# Antibody variants against a helical patch of OsmC

The binder covers a mostly helical patch of the bacterial osmotically inducible protein OsmC, where aliphatic side chains and a short turn lie beside arginines and an aspartate. It is an antibody Fv with a heavy and a light chain. All structures, and the direction of every shift in binding, are computed predictions that no measurement has checked.

Target sequence: MGVKISCDYLGDLRVRATHGPSGVELITDAPVDNQGKGESFSPTDLAATALASCILTILGIQARGLGLDFRGMRIEVEKHMTAQPPRRIAKLDVAIRMPAGIPEDLRPRLMRAAEACPVKQSLHPDTEIALVWEWR

Starting design: VH: QVQLVQSGAEVKKPGASVKVSCKAFGYTFTSYFIHWVRQAPGQGLEWVGWILPSDGRTNYAQKFQGRVTMTRDTSISTAYMELSRLRSDDTAVYYCAREIGSLIALDIWGQGTMVTVSS VL: DIQMTQSPSSVSASVGDRVTIACRASESVLDFLNWYQQRPGKAPQLLIYAANKLYSGVPSRFSGSGSGTDFTLTINSLQPEDFATYYCQQSLVSPTTFGGGTKLEIK

Modelled complex:
């Protein structure tokens, strides 16, 4: 039904998360500007990462249906926090670099697909998400 | 103004082939996918495949792989679907439809071409 | 392949009624869900794309809702021209697939 995720506090503002179905783990740390050491992804870094990986996954689904190989596509995401309370993600600047050889007439389809990312739909409505595409 | 106009009804015997045409008007033919969708009498819609007119690449439903060929002639803005080794259960109306990529939806449909396969 | 199941297969209603039609996907299709209207003897016409967005020129009495696996088309205040067959379609995963249709008949 749902996906169970367990999180264990390890001390020193570190958390271990375990993905129930697979057993895969990840570790978070608080960011330096919020009392952490910055030695791993912070929780809000994971939110930014979730957006990037979601977009890449949807583009991969499109590649399968189009009979194309999108290996080598890459996203850079930059997270910006609010300057004033409440503390939240204010903006995610997303640069999407596509591999060479994608026909130009596919661009609207791929951009439409990326906009449907569930993570994008789940983020706070005031979070600005800017997608900039680089086509080769 | 924007429209897809298809060739007329066809009556064929089992084992024959049919080629249906779909001519585009009022838009840039090479900028949009053309899908083919069929509908047997009294039945629902069944996807056959698509062609991308700019480069001619195609994608066919598994059921039709090996029997269907989709082509286009960009000089006359026309897409074609050819179905070979016809059988009676290929009797259907065959539609062409344009996909508008920014919506990923079939926004303009041809009027349909009835293909009847009978012995 | 993603199976699209529509219900009911037919519905009888009167002009002015409110009608809802359900579409269920066997796997999540996100918001890649389109609705089409097919009047007798005519080609289908696009009504709704992206689950809930009205295509240009479609009357506001039509609306779509849902995401993931469960979707609904609603027609408020039925008009005579609305008596037709309605199809959902998922457009996320190849092959694109249609629901079996819902025939809306005059009571």
């Amino acid at each position: 039904m749902g996906v169970k995720i367990s999180c264990d506090y390890l001390g020193d503002l570190r958390v271990r998360a375990t993905h129930g179905p697979s057993g895969v783990e990840l570790i978070t740390d608080a960011p330096v500007d919020n009392q952490g050491k910055g030695e791993s992804f912070s929780p809000t870094d994971l939110a930014a990462t979730a957006l990037a990986s979601c977009i890449l996954t949807i583009l991969g689904i499109q590649a399968r249906g189009l009979g194309l190989d999108f290996r080598g596509m890459r996203i850079e995401v930059e997270k910006h926090m609010t300057a004033q309370p409440p503390r939240r993600i204010a903006k995610l600047d997303v640069a999407i670099r596509m591999p060479a050889g994608i026909p130009e007439d596919l661009r609207p389809r791929l951009m439409r697909a990326a906009e449907a990312c569930p993570v994008k739909q789940s983020l706070h409505p005031d979070t600005e998400i800017a997608l900039v595409w680089e086509w080769r | 103004q924007v429209q897809l106009v298809q060739s007329g009804a066809e009556v064929k015997k089992p084992g024959a082939s049919v080629k249906v045409s779909c001519k585009a008007f009022g838009y840039t033919f090479t900028s949009y996918f053309i899908h083919w969708v069929r509908q047997a009498p009294g039945q629902g819609l069944e996807w056959v495949g698509w062609i991308l007119p700019s480069d001619g690449r195609t994608n066919y439903a598994q059921k039709f792989q090996g029997r269907v060929t989709m082509t286009r002639d960009t000089s006359i803005s026309t897409a074609y679907m050819e179905l070979s080794r016809l059988r009676s259960d290929d009797t259907a109306v065959y539609y062409c439809a344009r996909e508008i990529g920014s919506l990923i939806a079939l926004d303009i449909w041809g009027q349909g071409t009835m293909v009847t396969v009978s012995s | 392949d993603i199976q699209m199941t529509q219900s009911p297969s037919s519905v009888s209603a009167s002009v002015g009624d409110r009608v809802t039609i359900a579409c269920r996907a066997s796997e999540s299709v996100l918001d890649f869900l389109n609705w089409y209207q097919q009047r007798p003897g005519k080609a289908p016409q696009l009504l709704i794309y992206a689950a809930n967005k009205l295509y240009s020129g479609v009357p506001s009495r039509f609306s779509g809702s849902g995401s993931g696996t469960d979707f609904t088309l609603t027609i408020n205040s039925l008009q005579p021209e609305d008596f037709a067959t309605y199809y959902c379609q998922q457009s996320l995963v190849s092959p694109t697939t249609f629901g079996g249709g819902t025939k809306l008949e005059i009571k």

Numbering runs sequentially along each chain, not by an antibody scheme. Binder residues are marked heavy or light, and unmarked residues belong to the target. Each round starts from the incumbent, the best design so far.

## Round 1: heavy F33L and heavy L52Y

Heavy F33 in CDR-H1 rests against L66, L106 and R109, while heavy L52 in CDR-H2 lies against D105. Introducing heavy F33L and heavy L52Y increases predicted affinity, and both are carried forward.

Heavy L33 only grazes L66 and R109, but heavy Y52 covers P103 and L106. Heavy S31 meets D105 as heavy S54 loses its hydrogen bond there, and heavy R57 bonds to the G67 backbone. The tyrosine may repay the packing lost with the phenylalanine, though neither change is tested alone.

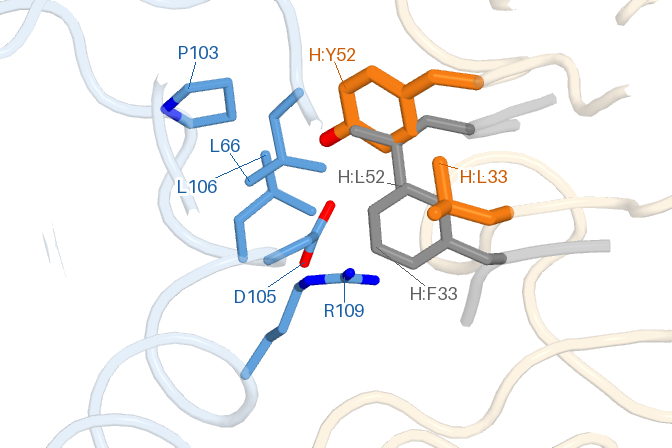
Heavy L52Y and heavy F33L, with old side chains gray, new ones orange, and target L66, P103, D105, L106 and R109 blue. Throughout, dashed lines are the polar contacts of just the one model drawn; the text follows the consensus of the predictions, so the two can differ.

## Round 2: heavy E99H and heavy L103F

In CDR-H3, heavy E99 forms a salt bridge with R109, and heavy L103 brushes R112. Predicted affinity following heavy E99H and heavy L103F turns out far lower, so the incumbent stays.

The variant cannot be placed reliably on the target. A mostly neutral histidine would probably forfeit the charge pairing, but the bulkier phenylalanine may also contribute.

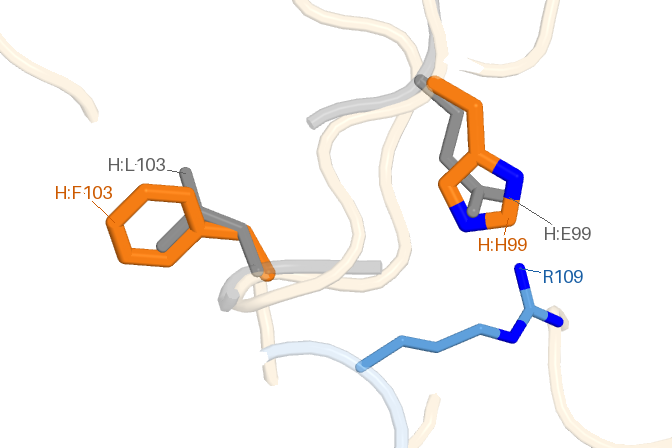
Heavy E99H and heavy L103F near target R109, with the variant laid onto the earlier design's pose.

## Round 3: heavy Y52W and heavy G101E

Heavy Y52 covers P103 and L106, while heavy G101 in CDR-H3 skims P108, R109 and R112. Engineered into the incumbent, heavy Y52W and heavy G101E are predicted to loosen binding and are dropped.

Heavy E101 lies along R109, adding a salt bridge and a hydrogen bond between backbones. Heavy W52 keeps only L106, and the contacts of heavy S31 with D105 and heavy R57 with G67 disappear. Those losses, or reduced loop flexibility without glycine, may outweigh the new charge pair.

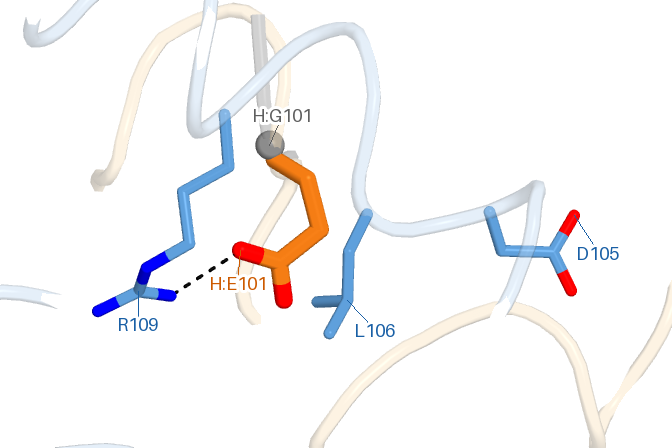
Heavy G101E with target D105, L106 and R109.

## Round 4: heavy R57I and heavy I104W

Heavy R57 in CDR-H2 hydrogen-bonds to the G67 backbone, and heavy I104 in CDR-H3 sits against R109 and R112. The variant with heavy R57I and heavy I104W looks, in prediction, like a much worse binder than the incumbent and is set aside.

No dependable pose emerges. Tryptophan may be too large for the space beside the arginines, and an isoleucine side chain cannot replace the bond to G67.

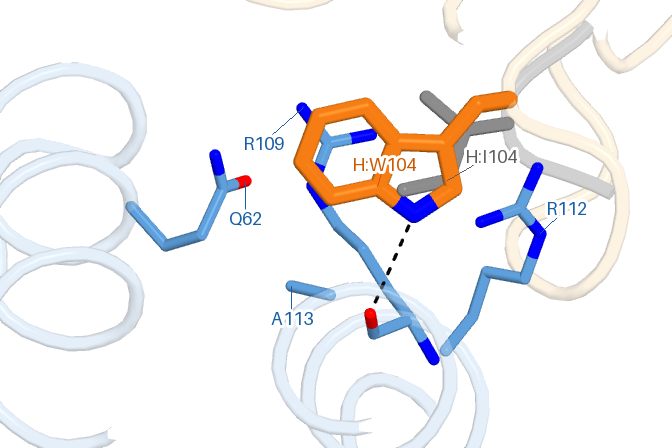
Heavy I104W with target Q62, R109, R112 and A113.

## Round 5: light D31N and light F32I

In CDR-L1, light D31 makes a salt bridge with R112, and light F32 leans on R112, A113 and A116. Modelled binding after light D31N and light F32I remains comparable, and the incumbent holds.

Light N31 hydrogen-bonds to R112, and light I32 retains the alanines. Heavy I104 gains A113, light L30 gains A116, and the light L92 backbone bonds to Q62. These additions may offset the lost salt bridge.

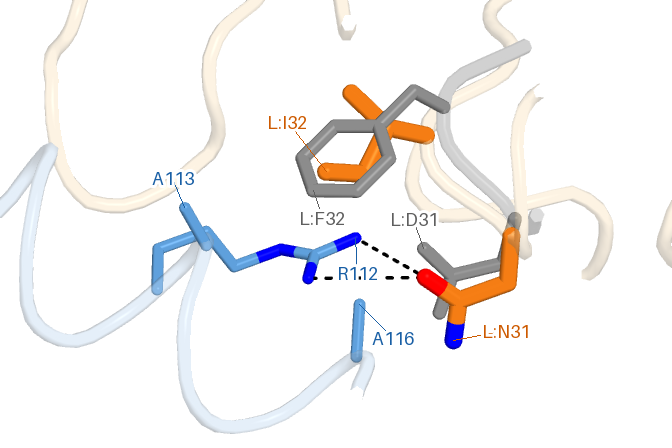
Light F32I and light D31N with target R112, A113 and A116.

## Round 6: light F32I and light L92Y

Light F32 again starts against R112, A113 and A116, while light L92 in CDR-L3 contacts I61. Introducing light F32I and light L92Y increases computed affinity, making this the new incumbent.

Light Y92 spans I58 and I61, and its backbone hydrogen-bonds to Q62. Light I32 sits on A113 and A116, heavy I104 reaches A113, and heavy Y52 both touches and hydrogen-bonds to D105. Since light F32I brings no net gain in round 5, broader hydrophobic coverage by light Y92 is the likelier cause, although light D31N clouds that comparison.

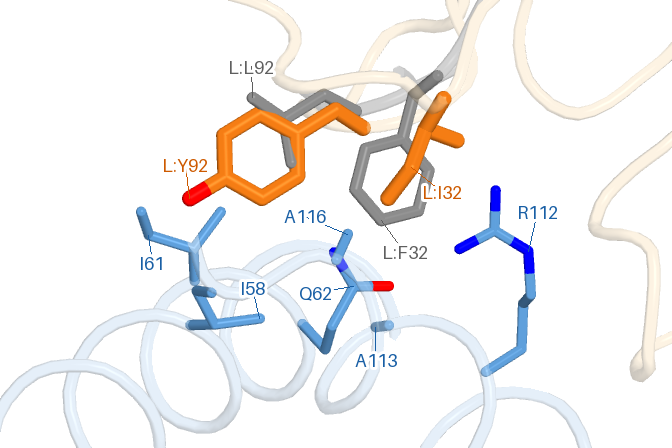
Light F32I and light L92Y with target I58, I61, Q62, R112, A113 and A116.

## Round 7: heavy D55K and light I32V

Heavy D55 in CDR-H2 has no persistent target contact, whereas light I32 covers A113 and A116. Expected affinity following heavy D55K and light I32V turns out far lower, and neither is kept.

Heavy K55 also finds no steady partner, and light V32 only skims R112 and A116. Valine may be too short to rest on the alanines. The charge reversal could also be unfavorable near this arginine-bearing patch, which the contacts would not reveal.

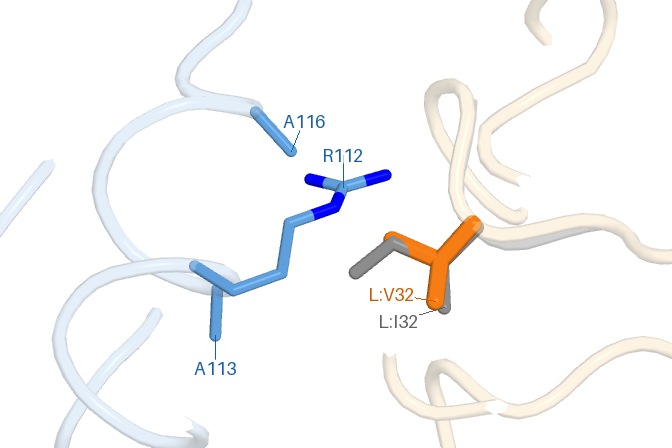
Light I32V with target R112, A113 and A116.

## Round 8: heavy S31K and light S91D

Heavy S31 in CDR-H1 touches and hydrogen-bonds to D105, while light S91 in CDR-L3 just reaches R109. Built into the incumbent, heavy S31K and light S91D tighten predicted binding, and both are carried forward.

Light D91 engages R109 through a salt bridge and a backbone hydrogen bond. Heavy K31 stays against D105 without the serine's hydrogen bond. Another carboxylate at R109 plausibly explains the gain, though lysine's charge near D105 may share the credit.

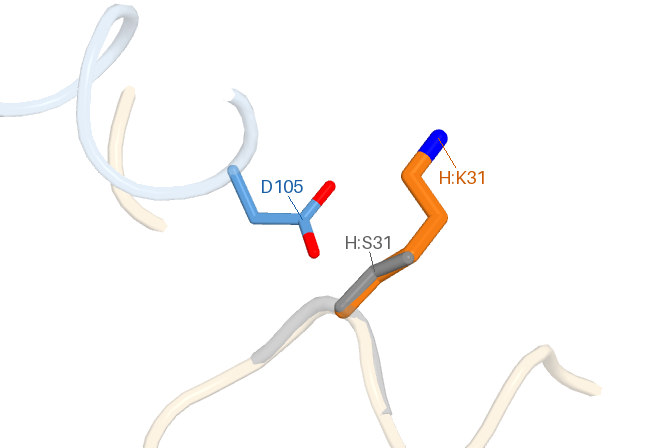
Heavy S31K with target D105.

## Round 9: heavy L103D and light D31L

Heavy L103 lies at the fringe of R112, the salt-bridge partner of light D31. The variant with heavy L103D and light D31L is modelled as a worse binder than the incumbent and is discarded.

Light L31 contacts A116 and Q121 instead, and heavy D103 remains marginal to R112. New hydrogen bonds link heavy R57 to the L66 and G67 backbones, and the heavy S102 backbone to R112. They apparently cannot compensate for a salt bridge that the relocated acid fails to restore.

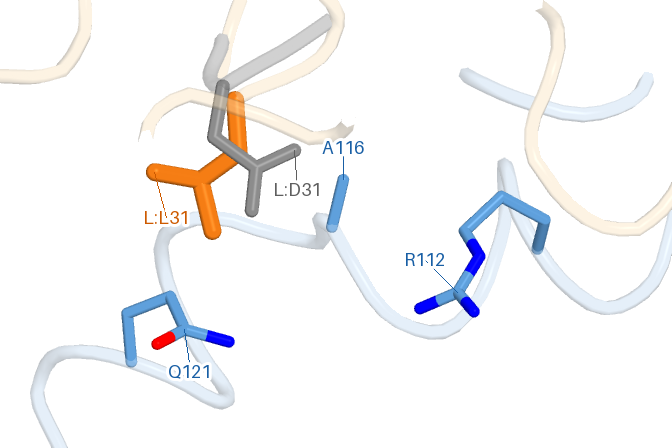
Light D31L with target R112, A116 and Q121.

## Round 10: heavy L33Y and light A50E

Heavy L33 now grazes L106, and light A50 in CDR-L2 brushes R112. Predicted binding after heavy L33Y and light A50E deteriorates sharply, leaving the incumbent in place.

The pose is too uncertain for contacts to explain this. The starting design accommodates phenylalanine at heavy 33, so any crowding might involve the added hydroxyl or the newer heavy Y52. The glutamate could equally be responsible.

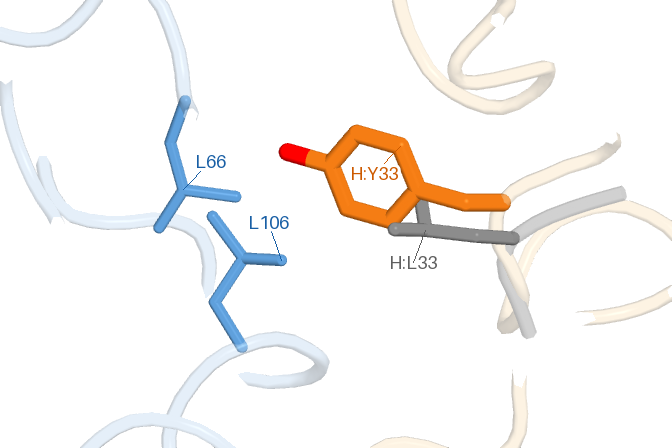
Heavy L33Y with target L66 and L106.

## Round 11: light Y92L and light S94P

In CDR-L3, light Y92 covers I58 and I61 and bonds through its backbone to Q62, while light S94 scarcely meets G65. Introducing light Y92L and light S94P greatly decreases predicted affinity, and both are dropped.

Light L92 keeps the Q62 bond but loses the isoleucines, and light P94 rests on G65. Lost hydrophobic coverage would agree with round 6, though proline may also constrain the loop unfavorably.

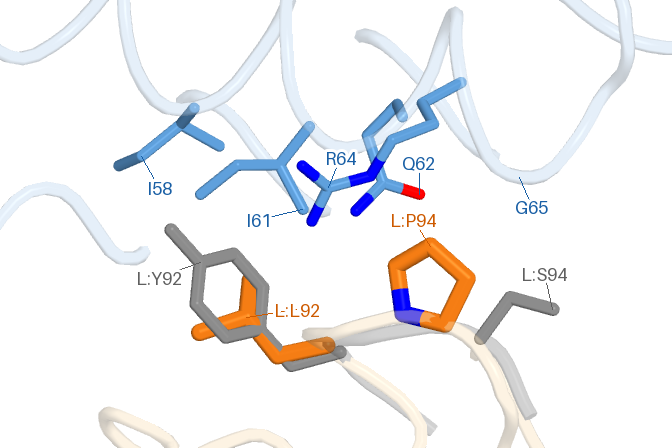
Light Y92L and light S94P with target I58, I61, Q62, R64 and G65.

## Round 12: heavy N59S and heavy G101P

Heavy N59 in CDR-H2 hydrogen-bonds to the G65 backbone, and heavy G101 skims P108, R109 and R112. Computed affinity following heavy N59S and heavy G101P turns out essentially unchanged, so the incumbent stays.

Heavy S59 only brushes G65, but heavy P101 settles against R109 and heavy R57 bonds to the G67 backbone. Gains and losses seem to cancel.

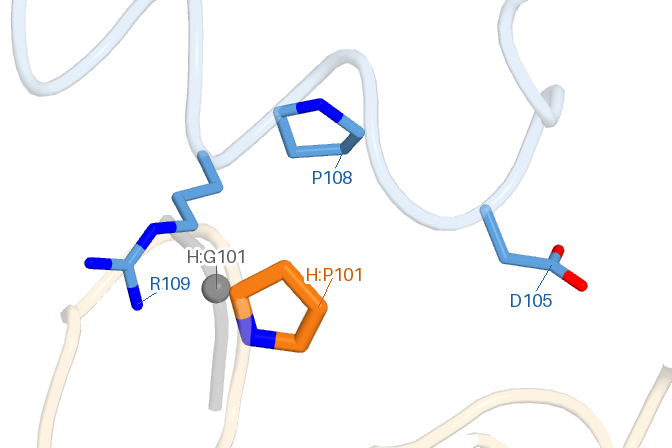
Heavy G101P with target D105, P108 and R109.

## Round 13: heavy E99Y and heavy I104P

Heavy E99 pairs with R109, and heavy I104 nestles against R109, R112 and A113. Placed in the incumbent, heavy E99Y and heavy I104P loosen modelled binding severely and are not kept.

The binder shifts, with heavy Y99 against D105 and heavy P104 hardly reaching R112. Heavy K31 and heavy Y52 lose D105, which now bonds to the heavy G101 backbone. Heavy N59 meets L66, and heavy R57 bonds to the backbone of the target's own G101. Losing both charge pairing and packing at R109 probably unseats CDR-H3, consistent with rounds 2 and 4.

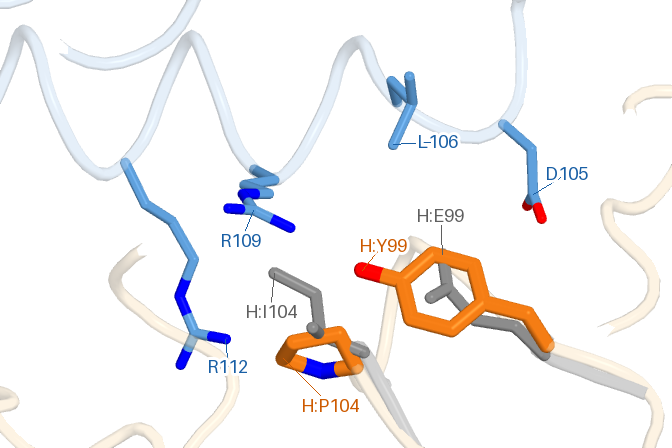
Heavy I104P and heavy E99Y with target D105, L106, R109 and R112, the old binder laid onto the new pose.

## Round 14: heavy W50Y and light D91E

Heavy W50 in CDR-H2 lies against L66, and light D91 holds R109 by a salt bridge and a backbone hydrogen bond. The variant with heavy W50Y and light D91E looks neither better nor worse in predicted binding, and the incumbent is retained.

Light E91 preserves those interactions, suggesting that charge matters more than length here. Heavy Y50 trades L66 packing for a hydrogen bond to the G65 backbone. Heavy R57 bonds to the L66 and G67 backbones while heavy Y52 loses D105, apparently an even exchange.

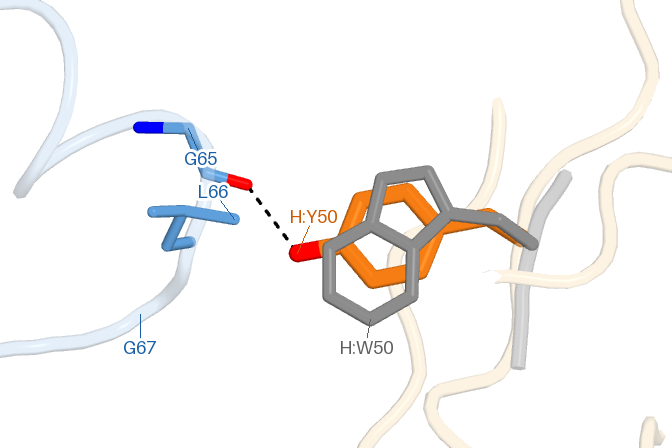
Heavy W50Y with target G65, L66 and G67.

## The resulting design and the target's preferences

The round 8 design is the overall best, predicted to bind far better than the start and modelled with a confident interface. It carries S31K, F33L and L52Y in the heavy chain, and F32I, S91D and L92Y in the light chain.

Final design: VH: QVQLVQSGAEVKKPGASVKVSCKAFGYTFTKYLIHWVRQAPGQGLEWVGWIYPSDGRTNYAQKFQGRVTMTRDTSISTAYMELSRLRSDDTAVYYCAREIGSLIALDIWGQGTMVTVSS VL: DIQMTQSPSSVSASVGDRVTIACRASESVLDILNWYQQRPGKAPQLLIYAANKLYSGVPSRFSGSGSGTDFTLTINSLQPEDFATYYCQQDYVSPTTFGGGTKLEIK

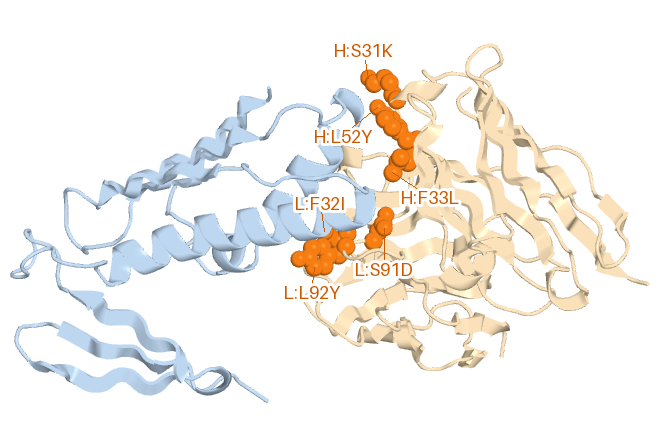
The whole final complex, with the target pale blue, the binder pale orange, and side chains that differ from the start as orange spheres.

The predictions favor acids facing the target's arginines: heavy E99 and aspartate or glutamate at light 91 for R109, and light D31 for R112, where asparagine appears tolerable. Beside them, they favor mid-sized hydrophobic side chains, with heavy I104 against the arginines and A113, and light I32 over A113 and A116.

At the flanks, tyrosine is preferred at light 92 over I58 and I61, and at heavy 52 over P103, D105 and L106. Heavy K31 at D105, light L30 at I58, A116 and P118, and an aromatic at heavy 50 near L66 fill out the interface.

Because changes come in pairs, individual blame remains an inference. Still, the predictions argue against removing the acid at heavy 99, placing tryptophan or proline at heavy 104, making light 31 hydrophobic, shrinking light I32 or light Y92, or enlarging heavy L33 or heavy Y52. Added hydrogen bonds or salt bridges do not reliably raise predicted affinity when existing contacts are lost.